# Side-chain changes in a minibinder against a pyridoxamine 5'-phosphate oxidase domain protein

The target is a pyridoxamine 5'-phosphate oxidase N-terminal domain-containing protein from Thermodesulfobacteriota, possibly just one domain of it.

Target sequence: MSKELQEISRILSEAPMCFIATMDGTQPRVRAFQFQFERDGKLWFCTARNKDVFKQLQANPAVEICAVKQDMTWLRLTGKMALADDMAVKERVLAAQPLIKGIYGSADNPVFASLCLEHGEYVIADFSGNPPRKGMF

Starting minibinder, 89 residues: GSELEDIKQFKAVQKLIEILKYLKERNPEAREEAEEALELLENKSEKFVDKAREILEKHNIEEELRKRMEKALEKVDAKNFKKVIDEIL

Structure prediction before any mutation:
């Protein structure tokens, strides 16, 4: 795992929430998401296939993700969200997340979907006076 | 509800999960009730808040942990947190 991906994963894990922007045709939409973990160079999330966000991602996978830590470290990621239905990822999520287990029950639930962001661009900034750090991951 | 209030409630529920897992593993007196509370929370049962308060009343819990659990419970609406959790997850 690259140094950049390690830092991105840490920021996503430490921030209380992240927010994912998607496109609904020409209309941007945004909502809260919980980051799950990094695995195999991919940033993993979950959702339900019957939510509007899933349909939006099916039509247009372009996303921007924003997260802000309590110390005001600020992350933006851009890229394309893959609608990857990975059983091993879903099993790990259910084992770690009682709230998600309560919604879906099992990895076999047809509405339970895993999503991942594999690569893209990042911006990391804070109020230190240093310029934002930008790059690819 | 407002996005800020939803986030506060979601964070409070996550903190309660951490505390209950700790009690299940490290507090023999509270272990069985902590496990029951985690099951109620997993199912987003309205009974969760009352059960969590029973644990605080019945068992000898470290003062700092008690304060954290009480503060988190104040932020959880027994009738609304399921909707908030489902929307986020």

The target site includes a largely hydrophobic helical stretch from Pro98 to Tyr104, strand residue Phe19, and loop residues Met17, Gln34 and Lys51. Initially, binder Ile7 and Phe10 cover Met17, while Ile17, Leu41, Glu42, Ile85 and Leu89 meet the helical stretch. All structures and binding effects here are model predictions, not experimental findings. Each trial is compared with the baseline, the best design so far.

## Trial 1: alanine 52 to valine

The predicted outcome for alanine 52 to valine, against the baseline, is a wash. This helix 3 position makes no steady target contact with either side chain. Binder Lys21 gains a hydrogen bond to the target's Ala96 backbone, but the baseline stands.

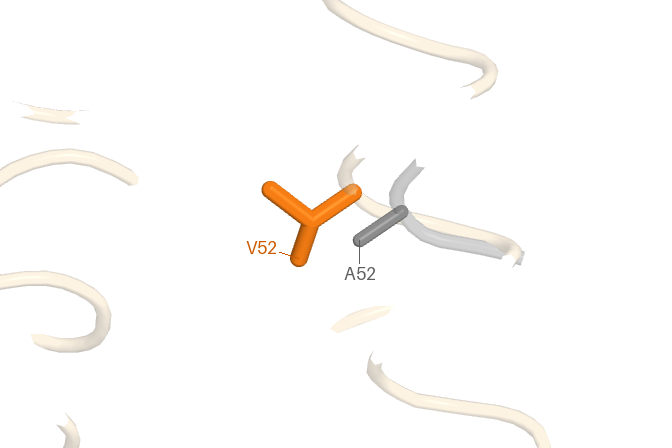
Alanine 52 to valine, with the old side chain gray and the new orange; target residues, blue in close-ups, are too distant to appear. The close-ups each come from a single predicted structure, whose polar contacts are dashed; a bond that most other predictions lack is treated as absent in the text.

## Trial 2: leucine 38 to isoleucine, lysine 82 to methionine

This double variant is predicted to bind tighter than the baseline. In helix 2, Ile38 rests against target Pro98, where leucine had no steady contact; position 82 in helix 5 stays off the target. Binder Lys21 also gains a hydrogen bond to the Ala96 backbone, and binder Phe81 meets Leu99. Isoleucine's branching may suit the proline ring, though neither change is isolated. Both carry forward.

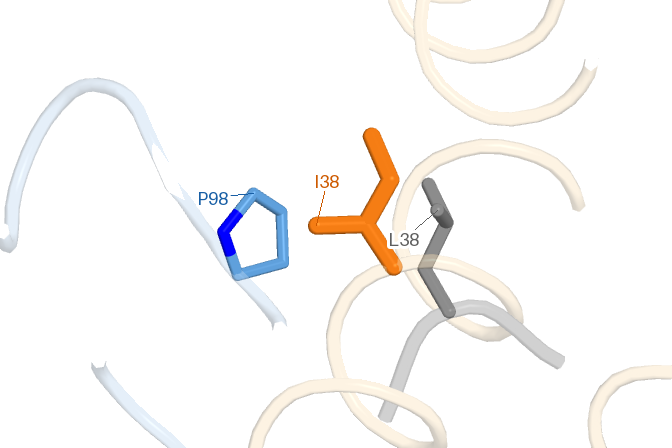
Leucine 38 to isoleucine, beside target Pro98.

## Trial 3: leucine 89 to phenylalanine

Changing leucine 89 to phenylalanine decreases predicted affinity. The binder's last residue still touches target Gln34, Leu99, Ile100 and Ile103, keeps its backbone hydrogen bond to Tyr104, and adds one to Lys51. These contacts do not explain the loss, and leucine stays.

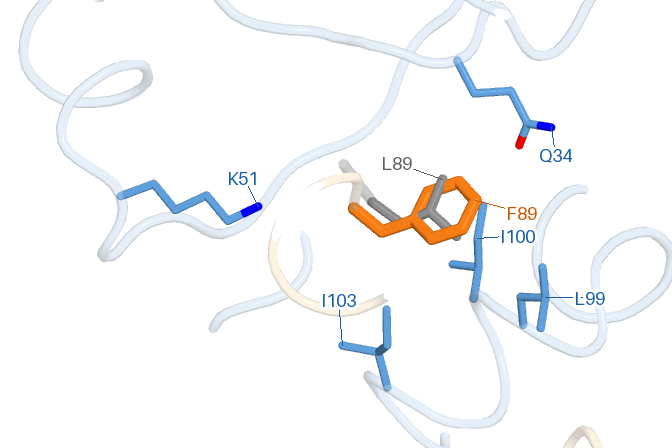
Leucine 89 to phenylalanine, among target Gln34, Lys51, Leu99, Ile100 and Ile103.

## Trial 4: glycine 1 to serine, aspartate 86 to lysine

The computed result for this pair is about even with the baseline. Position 1 remains off the interface. In helix 5, Lys86 keeps the hydrogen bond to target Lys51, plausibly because a backbone bond needs no particular side chain. It also reaches Ile103, while binder Phe81 and Ile88 lose target Leu99 and Met17, respectively. Neither change is kept.

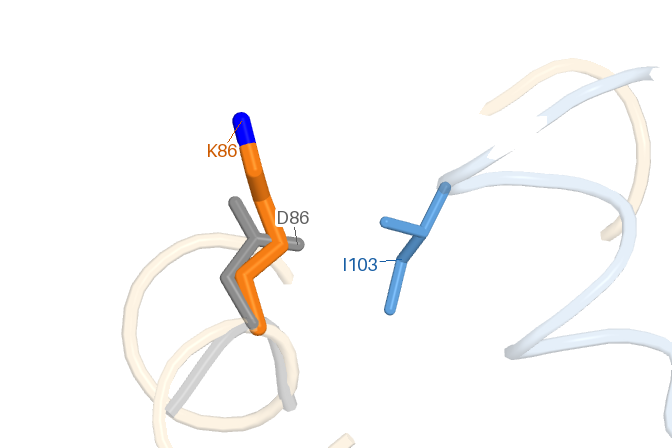
Aspartate 86 to lysine, beside target Ile103.

## Trial 5: leucine 89 to isoleucine

Against the baseline, the isoleucine variant is expected to bind more weakly. Ile89 retains target Ile100 and Ile103 but loses Gln34 and Leu99, and its backbone bonds to Lys51 instead of Tyr104. Branching nearer the backbone may fit this spot poorly. Leucine remains.

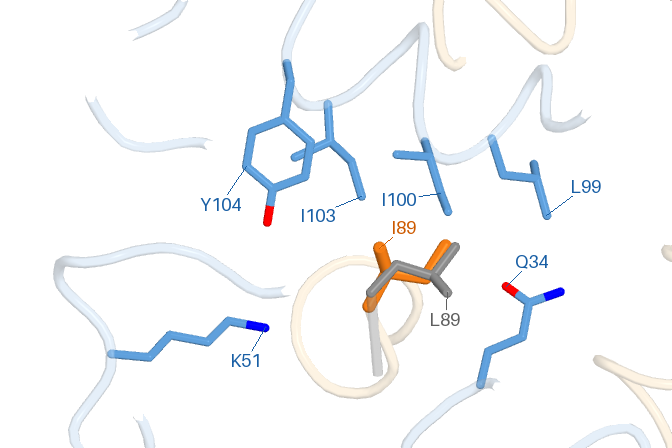
Leucine 89 to isoleucine, among target Gln34, Lys51, Leu99, Ile100, Ile103 and Tyr104.

## Trial 6: lysine 21 to phenylalanine, glutamate 42 to tryptophan

Introducing these aromatics lowers modelled affinity. In helix 1, Phe21 touches target Pro98 but cannot supply lysine's hydrogen bond to Ala96. In helix 2, Trp42 trades Pro98 and Lys101 for Gly102. Binder Ile38, Lys44 and Phe81 lose contacts, although Lys11 gains a hydrogen bond to the target's Pro16 backbone. Either change could be responsible, and both are dropped.

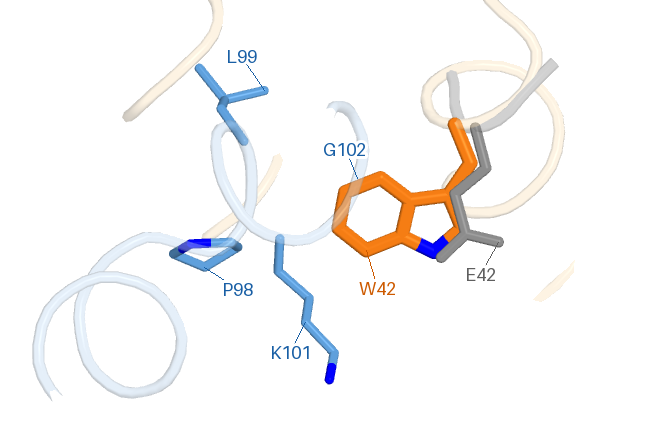
Glutamate 42 to tryptophan near target Pro98, Leu99, Lys101 and Gly102, with the old binder laid onto the new pose.

## Trial 7: isoleucine 17 to leucine, lysine 21 to serine

The predicted outcome for these helix 1 changes is a loss. Leu17 preserves contact with target Pro98 and Leu99, but Ser21 seems too short to reach Ala96. Binder Ile38, Glu42 and Lys44 each lose a contact with the helical stretch, while Lys11 bonds to target Pro16. The baseline holds.

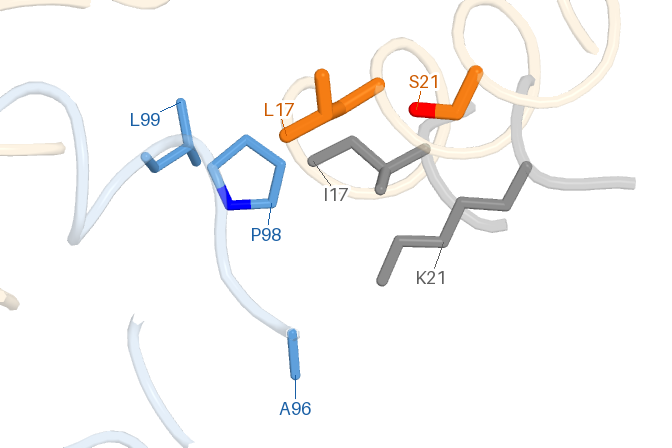
Isoleucine 17 to leucine and lysine 21 to serine, near target Ala96, Pro98 and Leu99.

## Trial 8: glutamate 3 to methionine, lysine 44 to arginine

This variant binds tighter than the baseline in the model. Met3 in helix 1 only grazes target Phe19, where glutamate had no steady contact. Loop residue Arg44 lies against target Gly102, as lysine did. These small differences leave the gain unexplained. Both changes enter the baseline.

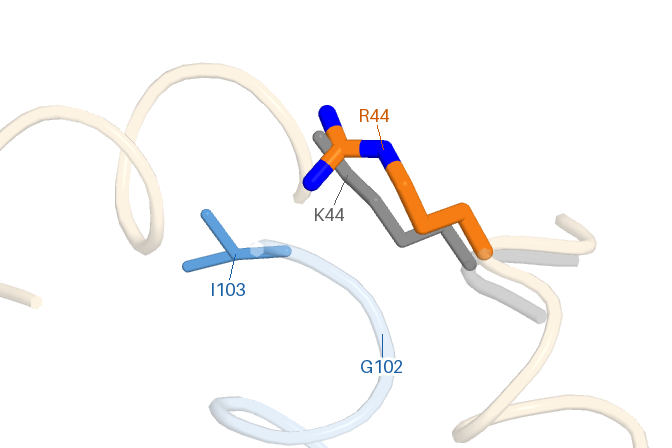
Lysine 44 to arginine, beside target Gly102 and Ile103.

## Trial 9: glutamate 42 to aspartate

Changing glutamate 42 to aspartate sharply decreases predicted affinity. Glutamate lies against target Pro98 and Lys101, whereas aspartate only brushes Pro98 and Gly102. Binder Lys11 gains its bond to Pro16. The charge is unchanged and the side chain one carbon shorter, suggesting that reach matters. Glutamate stays.

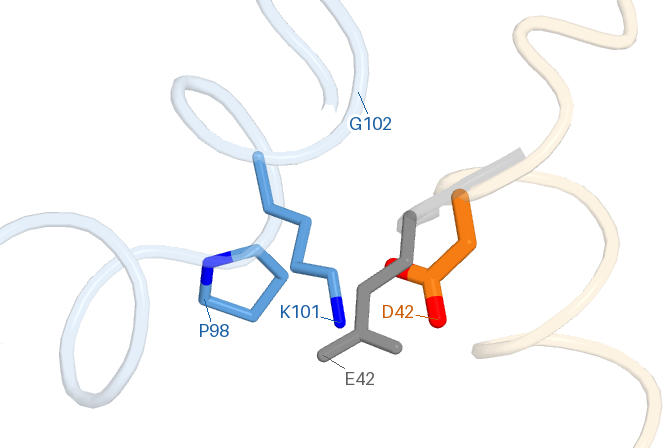
Glutamate 42 to aspartate, near target Pro98, Lys101 and Gly102.

## Trial 10: leucine 89 to phenylalanine

On the current baseline, the computed outcome for this change is again a loss. Phe89 keeps leucine's partners, but binder Ile7, Ile85 and Ile88 lose target Phe19, Ile103 and Met17, respectively. The larger ring may disturb how the binder sits, and it is not kept.

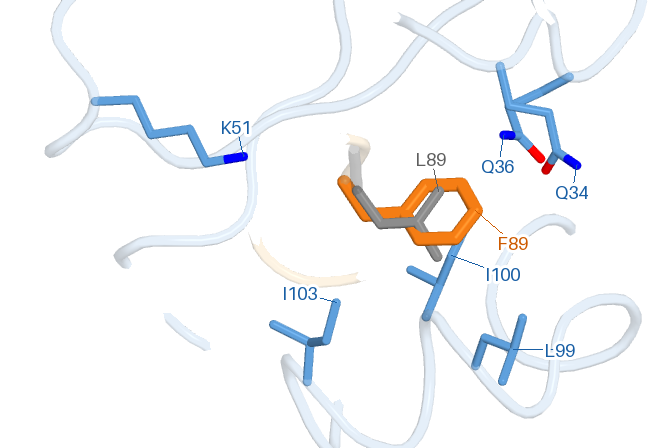
Leucine 89 to phenylalanine, among target Gln34, Gln36, Lys51, Leu99, Ile100 and Ile103.

## Trial 11: leucine 41 to methionine, glutamate 42 to tyrosine

This helix 2 variant is predicted to bind far more weakly than the baseline. Met41 still meets target Leu99, and Tyr42 still meets Pro98 and Lys101. However, binder Ile38, Phe81 and Ile85 lose hydrophobic contacts, while Lys11 bonds to target Pro16. Added bulk or lost charge could contribute. Both changes are discarded.

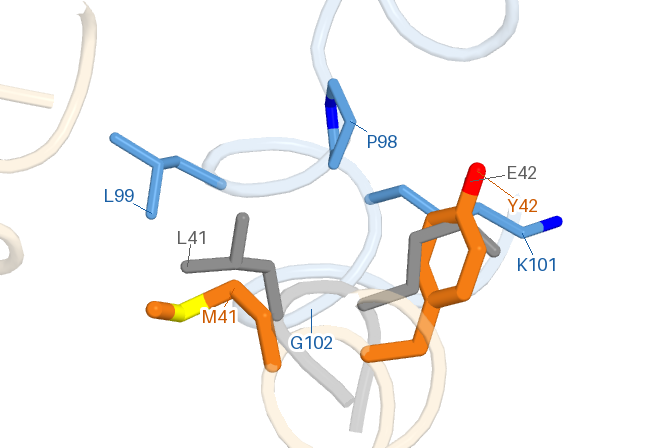
Leucine 41 to methionine and glutamate 42 to tyrosine, near target Pro98, Leu99, Lys101 and Gly102.

## Trial 12: phenylalanine 10 to alanine, isoleucine 85 to lysine

Introducing this pair greatly reduces predicted affinity. In the baseline, Phe10 in helix 1 covers target Met17, and Ile85 in helix 5 meets Leu99 and Ile103. The variant cannot be placed reliably, so its contacts are unknown. Removing a ring while putting charge beside hydrophobic residues is a plausible cause. The baseline stands.

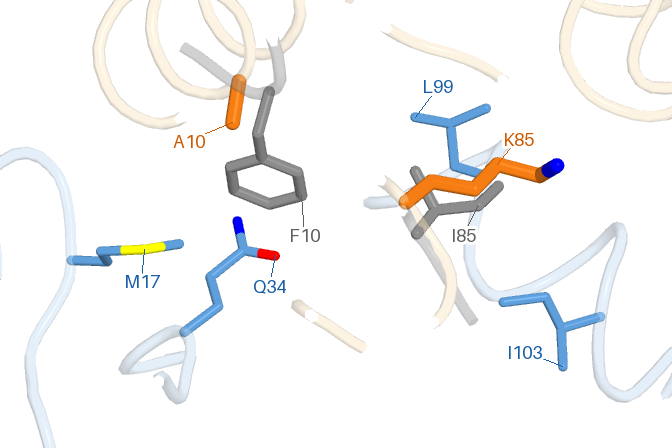
Phenylalanine 10 to alanine and isoleucine 85 to lysine, with target Met17, Gln34, Leu99 and Ile103.

## Trial 13: glutamate 42 to arginine

The modelled outcome for glutamate 42 to arginine is a loss. Arg42 still reaches target Pro98 and Lys101, but binder Lys21 slips off Pro98 and Phe81 off Leu99. Positive charge near Lys101 may be unfavorable even when length suffices. Glutamate is retained.

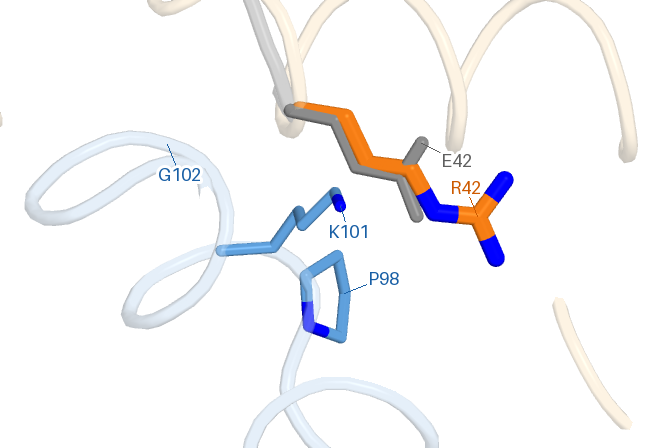
Glutamate 42 to arginine, near target Pro98, Lys101 and Gly102.

## Trial 14: isoleucine 85 to alanine

Compared with the baseline, the alanine variant is predicted to bind tighter. Isoleucine contacts target Leu99 and Ile103, whereas Ala85 only skims Ile103, so contacts alone do not explain the gain. Alanine may relieve crowding or stabilize helix 5. The change carries forward.

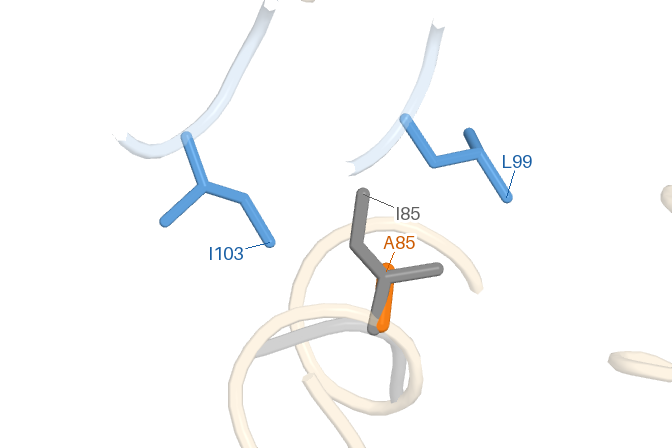
Isoleucine 85 to alanine, beside target Leu99 and Ile103.

## Trial 15: methionine 3 to glutamate

Returning methionine 3 to glutamate leaves predicted affinity essentially unchanged. Neither residue holds a steady target contact here, which points to Arg44 as the likelier source of the gain in trial 8. The baseline keeps Met3.

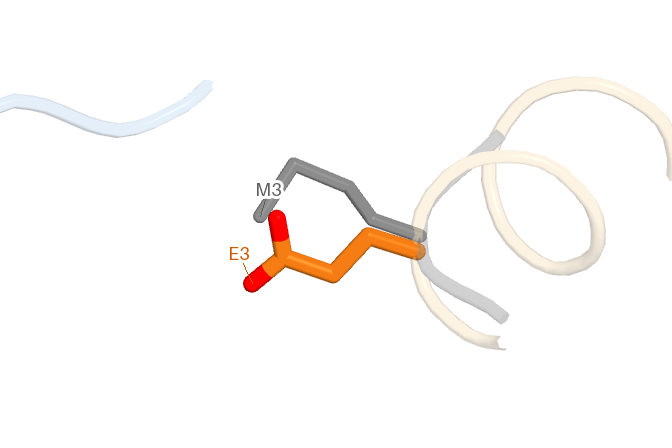
Methionine 3 to glutamate, with no target residue near enough to draw.

## Trial 16: arginine 44 to lysine, isoleucine 61 to valine

The computed outcome for these loop changes is a loss. Position 44 touches target Gly102 either way, and position 61 stays off the target, so contacts offer no explanation. A preference for arginine fits trial 8, although Val61 could affect the binder's fold. Neither change is adopted.

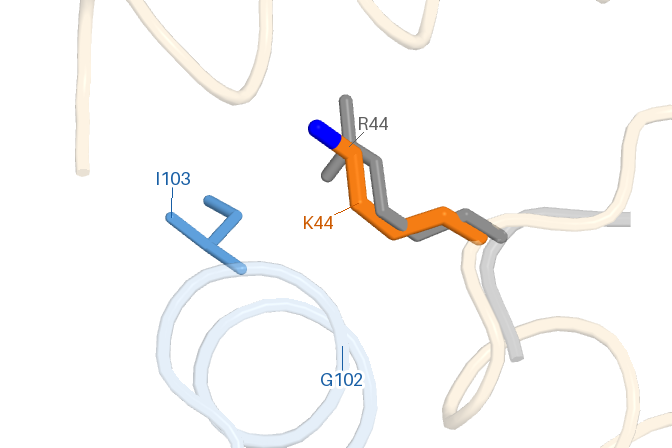
Arginine 44 to lysine, beside target Gly102 and Ile103.

## Trial 17: isoleucine 17 to tryptophan, glutamate 42 to histidine

This variant is expected to bind far more weakly than the baseline. Both new residues keep target Pro98, but Trp17 loses Leu99 and His42 loses Lys101. Binder Lys21 and Ile38 also leave Pro98, and the Ala96 hydrogen bond disappears, although binder Leu41 picks up Leu99. The rings may crowd this patch, and both are dropped.

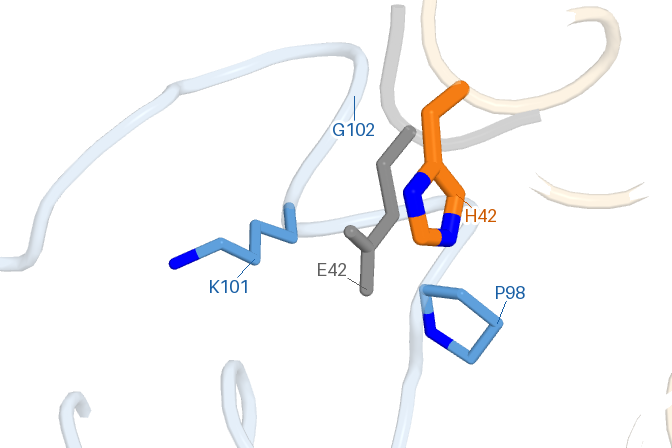
Glutamate 42 to histidine, near target Pro98, Lys101 and Gly102.

## Trial 18: phenylalanine 10 to lysine, phenylalanine 81 to valine

Making these two changes sharply lowers computed affinity. The baseline rings cover target Met17 and Leu99, respectively, and the variant has no trustworthy placement. Lost hydrophobic packing is a likely cause, though the changes cannot be separated. Both phenylalanines stay.

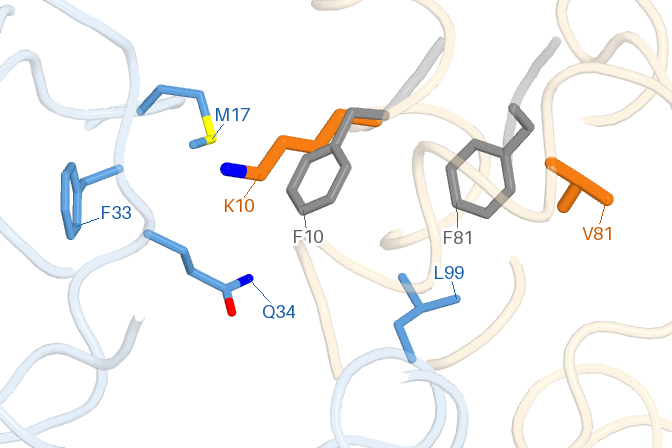
Phenylalanine 10 to lysine and phenylalanine 81 to valine, laid onto the earlier design's pose, with target Met17, Phe33, Gln34 and Leu99.

## The final design

The best design comes from trial 14: GSMLEDIKQFKAVQKLIEILKYLKERNPEAREEAEEAIELLENRSEKFVDKAREILEKHNIEEELRKRMEKALEKVDAKNFMKVADEIL

It differs from the start by Met3, Ile38, Arg44, Met82 and Ala85. Its predicted binding is far better, and its interface is modelled with confidence.

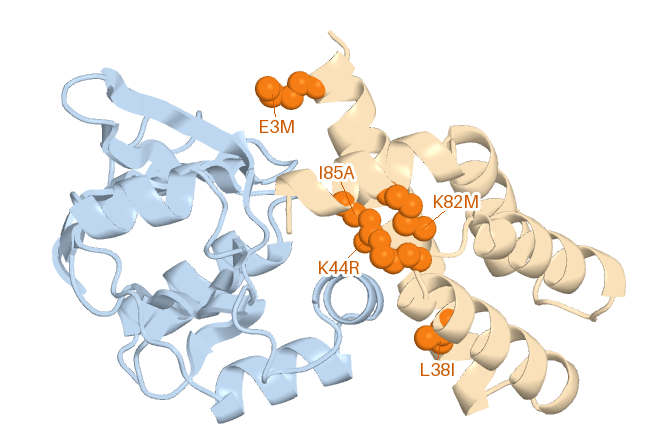
The final complex, with the target pale blue, the binder pale orange and side chains that differ from the start as orange spheres.

## What this target wants from a binder

The predictions favor hydrophobic cover on two patches. Binder Ile7, Phe10 and Ile88 gather around target Met17, while binder Ile17, Ile38 and Phe81 cover Pro98 and Leu99. Hydrogen bonds border them: binder Lys21 reaches the Ala96 backbone, and the binder's C-terminal backbone engages Lys51 and Tyr104.

The clearest predicted preferences, each tested alone, are glutamate at binder position 42, apparently for both reach and charge, leucine at 89, probably for shape, and the smaller alanine over isoleucine at 85. Isoleucine at 38 and arginine at 44 have support only from paired changes.

The predictions disfavor shortening Glu42 or reversing its charge, and replacing Leu89 with isoleucine or phenylalanine. Paired changes also argue, less directly, against rings at 42 and against removing Phe10 or Lys21.